Q: The target is Protein C10 from Delphacidae: MAMSDSNVNFTVETAKAALTDILATLNNEENSTKLEEAKENVGNDMLKMMQYIFPLVVQIQMDVIKKYGFADNREGIIQFTQHIVAMEKEDPCIADLHSQLRAIFLPPVSIATAASL
The starting nanobody, numbered sequentially, is: QVQLVESGGGLVQTGGSLRLSCAASGRTSDIFAMGWFRQAPGKEREFVSSILWYDPVAFYANSVKGRFTISRDNAKNTVYLQMNSLKAEDTAVYYCAALLDPGGPPNDPSKYDYWGQGTQVTVSS

Modelled complex:
């Protein structure tokens, strides 16, 4: 039975790998520095959060998801996100990883939905 | 192409409520986010609220936070803006807009690709 590589379908296991890869990439030395500098410029200003943080996180997501079979464009990130949103309803690990990703570009209060299932 | 049609504007007294609707048609599967912007006479268009289409995350301008709520019904391709505790300074033409570029900040009107024709909201004291 073929496992991960011969199964190009986007599965729960692949989704966990992709989300983990996105988070690890955001936390690498280069991007962590960029994010910390951006956070210093943002302070408590939601508009600056949307202008400085959001585009950076989206770009990193697009860079990573192409390794998992998605185009690194609008269509790809929409399709990727649709899969994650569907899977998080039934998989608590996906929900937790996705929540960690959202928290990077939004304050937790803004997106505090119950994703603990 | 995406077409947007706003409705629900009108005249309301201070402290009142209105609910705006924006129905999207055409290639709506390409929408990354939907937003509400407003423009009062003699002022520049300003951000009110936006919502990501495929991830239920909403953004609000500080001036409306706690009073306005954005929501979506993807089955109807419609976004709503519930406006409560309305003030005279909320008087404006309200525009619905669609953002297709995921790299665009959801509060930047220059990044939105499609716009409705607007609906007037007038708050009288």

A: All structures and binding effects here are computed predictions, not experimental measurements.

Q: The binder swaps p.Asp55Tyr/p.Ala58Arg would impair predicted recognition. True?

A: True, severely, and no reliable pose emerges. In CDR2, Ala58 has no steady contact, but Asp55 hydrogen-bonds to target His98 and forms a salt bridge with target Arg102. Losing that charge may hurt, though the swaps are not separated.

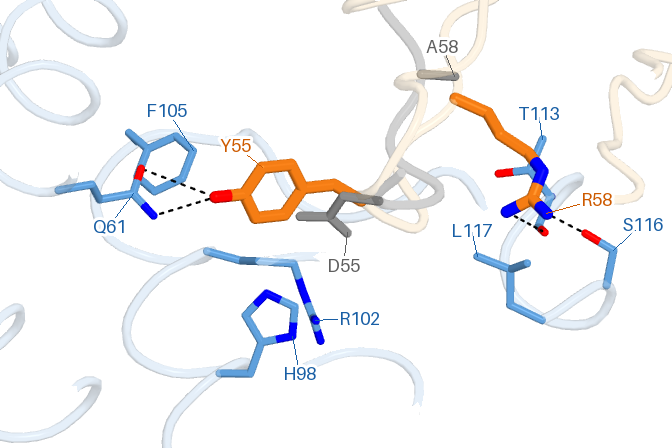
The p.Asp55Tyr/p.Ala58Arg swaps near target His98 and Arg102, with old side chains gray, new ones orange and target residues blue. Only one of the repeated predictions is pictured each time, with dashes for its possible hydrogen bonds; the discussion ignores those that don't recur across predictions.

Q: Categorise p.Phe32Ile/p.Asp113Asn: affinity-enhancing, affinity-reducing or affinity-neutral.

A: Affinity-enhancing, by prediction, so this becomes the parent sequence. In CDR1, Phe32 lies against target Phe54 and Ile78, whereas the smaller Ile32 meets Arg74 and Ile78. The binder shifts, and its Leu100 backbone gains a hydrogen bond to target Arg74. Binder position 113 makes no steady contact either way, but neither swap can take sole credit.

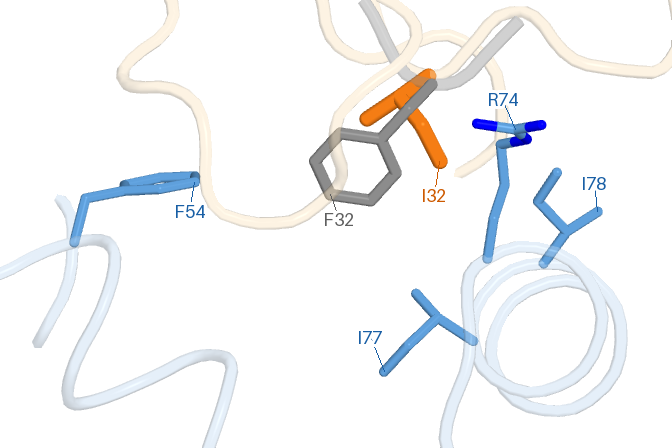
The p.Phe32Ile swap with target Phe54, Arg74, Ile77 and Ile78.

Q: Is the p.Pro106Met/p.Asn107Phe variant a stronger binder?

A: No, it is predicted to be much weaker, with no dependable placement. Both parent CDR3 residues rest on target Met50, and Pro106 also on target Phe54. Larger side chains may crowd this spot, and removing proline may loosen the loop.

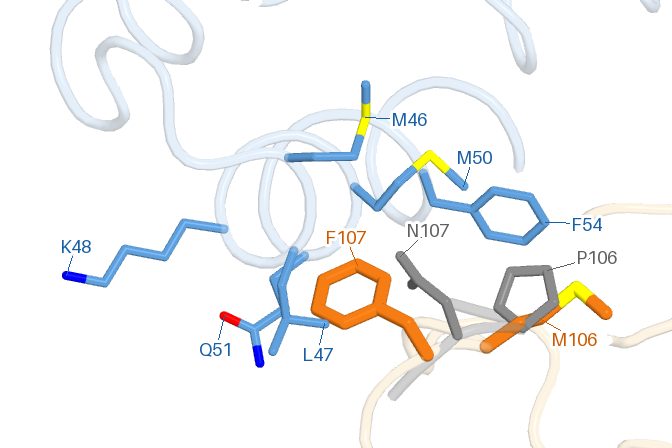
The p.Pro106Met/p.Asn107Phe variant laid onto the parent's pose, near target Leu47, Met50 and Phe54.

Q: Is p.Gly104Tyr a poorer binder than the parent sequence?

A: Yes, poorer in the model. Glycine and tyrosine alike only graze target Phe54, so the ring adds little to CDR3's contacts. Elsewhere, contacts come and go, including a lost hydrogen bond from binder Asp108 to target Gln51, without clearly explaining the decline.

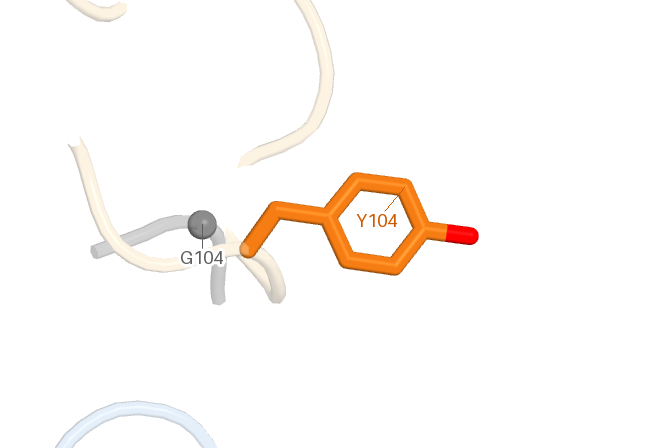
The p.Gly104Tyr swap, with no target residue close enough to draw.

Q: The p.Pro56Gly swap would impair predicted recognition. True?

A: True, greatly, and the binder's position becomes uncertain. Pro56 only brushes target Arg102, so contacts explain little. Its rigid ring may hold CDR2 in shape for neighbouring Asp55, which flexible glycine would do poorly.

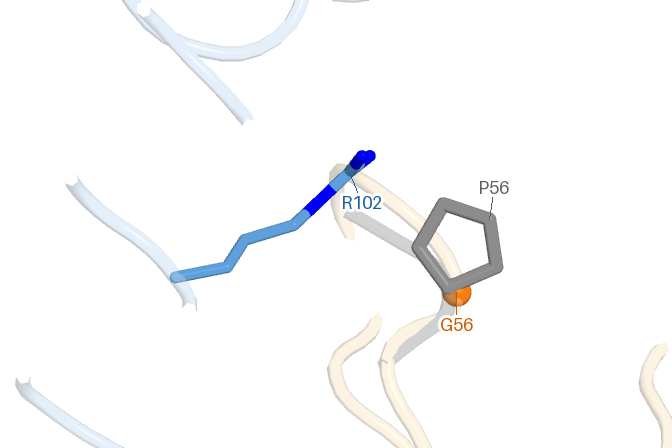
The p.Pro56Gly variant laid onto the parent's pose, beside target Arg102.

Q: How would you categorise p.Gly103Leu?

A: As affinity-enhancing in the prediction, and it is carried forward. Gly103 in CDR3 hardly reaches the target, while leucine settles against target Val58, Gln59 and Met62. It probably covers a largely hydrophobic helix surface that glycine leaves bare.

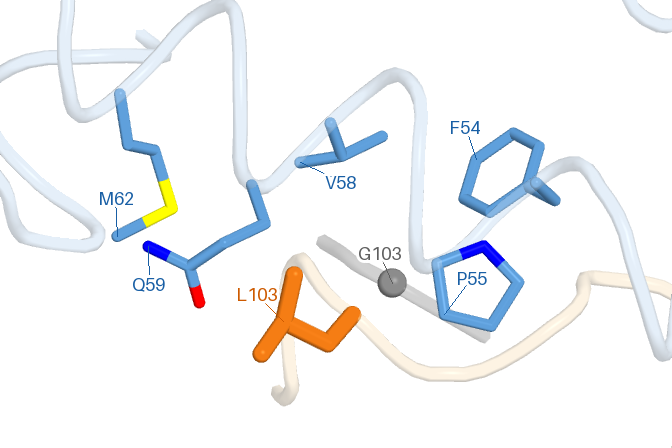
The p.Gly103Leu swap with target Phe54, Pro55, Val58, Gln59 and Met62.

Q: Does p.Leu100Val/p.Pro105Ile make a stronger binder?

A: No, predicted binding is weaker. Val100 keeps the backbone hydrogen bond to target Arg74, and Ile105 touches target Gln51 and Pro55 just as proline does. The contacts offer no explanation, though either swap might alter CDR3's preferred shape.

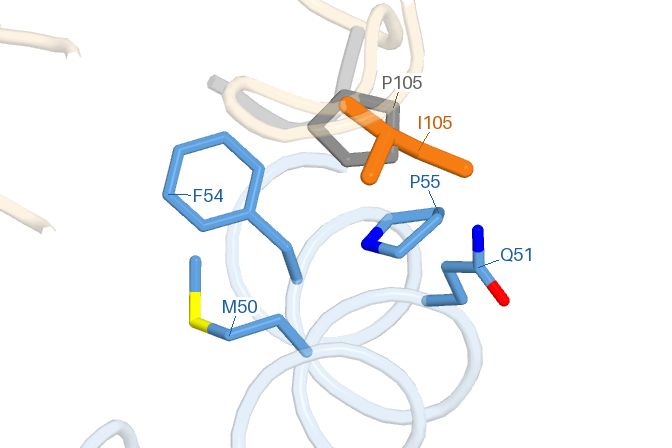
The p.Pro105Ile swap with target Met50, Gln51, Phe54 and Pro55.

Q: Is p.Asn107Phe alone a poorer binder than the parent sequence?

A: Yes, it is modelled as poorer. Asn107 hydrogen-bonds to the backbone of target Leu47. Phenylalanine touches target Leu47, Met50 and Gln51 but cannot make that bond, and binder Pro106 loses target Met50. A small polar group seems more useful here than hydrophobic bulk.

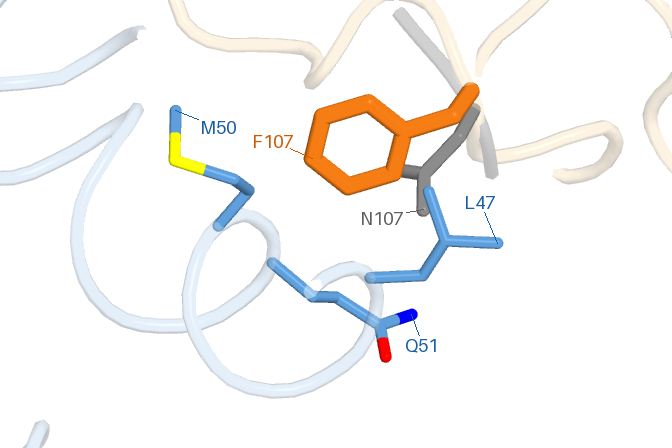
The p.Asn107Phe swap with target Leu47, Met50 and Gln51.

Q: The p.Ser29Gly/p.Gly104Ser variant would impair predicted recognition. True?

A: Not true; it stays about steady, and the parent sequence is kept. Before and after, binder position 29 only skims target Ile78, and position 104 target Phe54. Small residues seem tolerated at these margins.

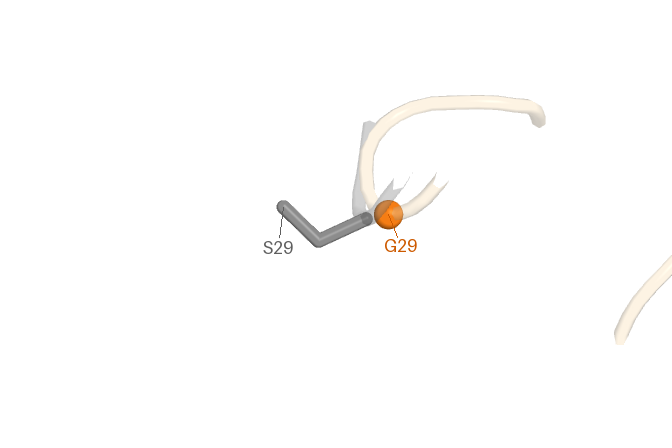
The p.Ser29Gly swap, with no target residue close enough to draw.

Q: Which category fits p.Leu103Phe/p.Pro105Leu?

A: Strongly affinity-reducing, as computed. Phe103 meets the same target residues as leucine, and Leu105 adds target Phe54. However, binder Asn107 loses its bond to the target Leu47 backbone, and binder Asp30 sits near the like-charged target Glu75. The added bulk may unsettle the fit.

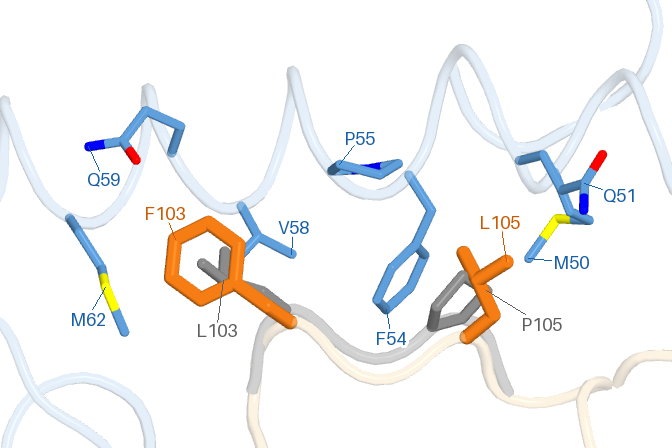
The p.Leu103Phe/p.Pro105Leu swaps with target Phe54, Pro55, Val58, Gln59 and Met62.

Q: Is the p.Phe59Lys variant a stronger binder?

A: No, it is expected to be far weaker, and no convincing pose forms. Phe59 in CDR2 nestles against target Met50, Phe105 and Leu106. Burying a charge among these hydrophobic residues is probably costly.

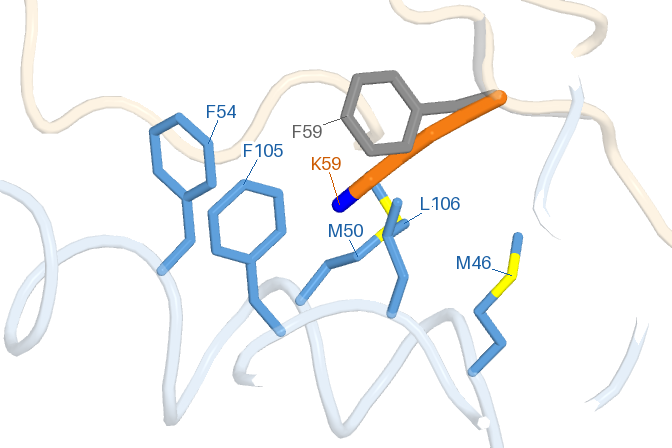
The p.Phe59Lys variant laid onto the parent's pose, near target Met50, Phe105 and Leu106.

Q: Is p.Asp30Glu/p.Phe59Val a poorer binder than the parent sequence?

A: No, it is a better one by prediction and becomes the new parent. Glu30 preserves CDR1's salt bridge with target Arg74. Val59, smaller but still hydrophobic, keeps target Met50 and trades Phe105 and Leu106 for Pro107. The pose shifts, and binder Asn107's backbone gains a hydrogen bond to target Gln51. Either swap, or both, could be responsible.

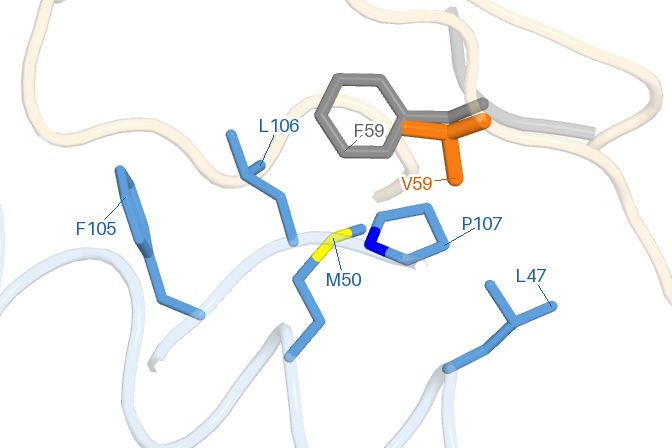
The p.Phe59Val swap with target Leu47, Met50, Phe105, Leu106 and Pro107.

Q: The p.Tyr54Thr/p.Leu103Tyr variant would impair predicted recognition. True?

A: True, badly, leaving no trustworthy pose. In the parent, CDR2's Tyr54 covers target Ile78 and Gln82, and Leu103 fits against target Pro55, Val58 and Gln59. Threonine may be too short and tyrosine too bulky, but their effects cannot be told apart.

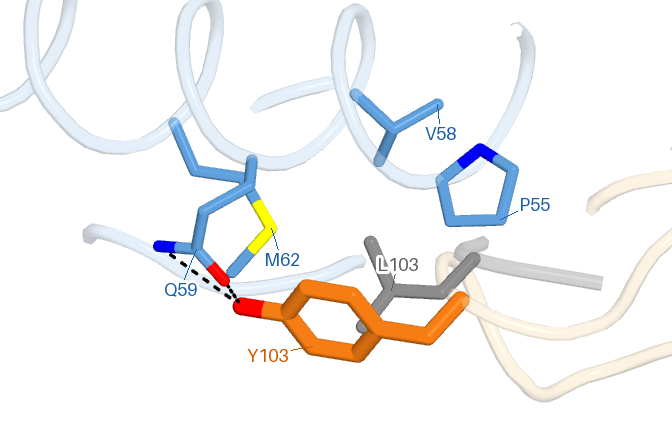
The p.Leu103Tyr swap with target Pro55, Val58, Gln59 and Met62.

Q: Where does p.Glu30Tyr/p.Asn107Gln fall among the categories?

A: It is predicted to be sharply affinity-reducing. Tyr30 still touches target Arg74 but cannot form the salt bridge. Gln107 loses asparagine's hydrogen bonds to target Leu47 and Gln51, and the shifted binder's Val59 leaves target Met50 and Pro107. Both polar losses plausibly contribute.

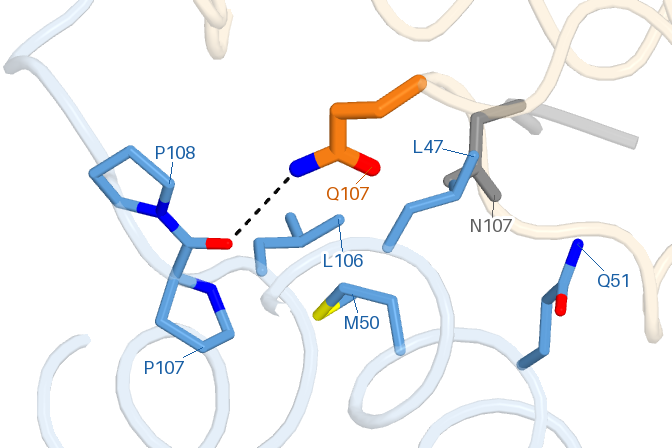
The p.Asn107Gln swap near target Leu47, Met50 and Gln51.

Q: Does p.Val57Met/p.Pro102Arg bind more strongly?

A: No, far more weakly in the model, with no credible pose. In the parent, CDR2's Val57 leans on target Arg102 and Leu106, and CDR3's Pro102 on target Arg74. Methionine may crowd its site, while the new arginine could be repelled by Arg74.

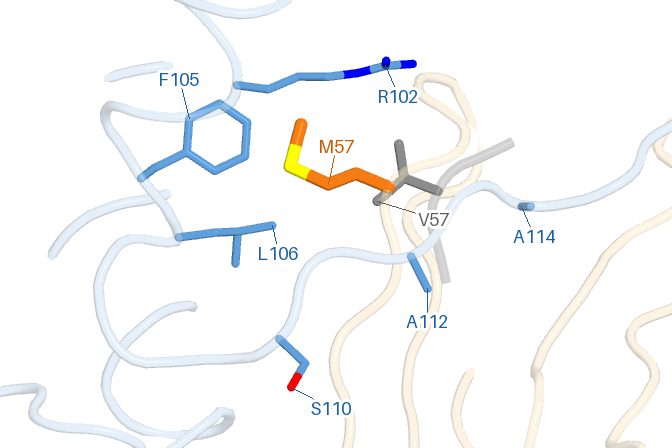
The p.Val57Met swap near target Arg102, Phe105 and Leu106.

Q: Which design is best overall?

A: The one carrying p.Asp30Glu/p.Phe32Ile/p.Phe59Val/p.Gly103Leu/p.Asp113Asn, which has a confidently modelled interface and is predicted to bind far better than the start.

Its sequence is: QVQLVESGGGLVQTGGSLRLSCAASGRTSEIIAMGWFRQAPGKEREFVSSILWYDPVAVYANSVKGRFTISRDNAKNTVYLQMNSLKAEDTAVYYCAALLDPLGPPNDPSKYNYWGQGTQVTVSS

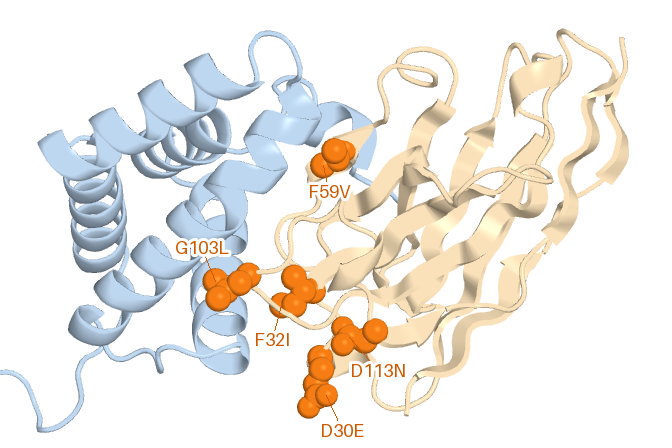
The final complex, target pale blue and binder pale orange, with side chains that differ from the start as orange spheres.

Q: What does this target want from a binder?

A: The predictions favor moderately sized hydrophobic side chains surrounded by well-placed polar ones. The clearest single gain is binder Leu103, on the target helix around Val58. The best design also sets Ile32 and Tyr54 against target Ile78, Val57 against target Leu106, Val59 against target Met50, and Pro105 and Pro106 against target Phe54.

For polar contacts, they favor acids at binder positions 30 and 55, facing target Arg74 and Arg102 respectively, and asparagine at 107, bonding to the target Leu47 backbone.

They argue against lysine at binder position 59, glycine at 56, tyrosine at 104 and phenylalanine at 107. Aromatic rings at 103, loss of either acid and replacement of the CDR3 prolines also look unfavorable, although that evidence comes only from paired swaps.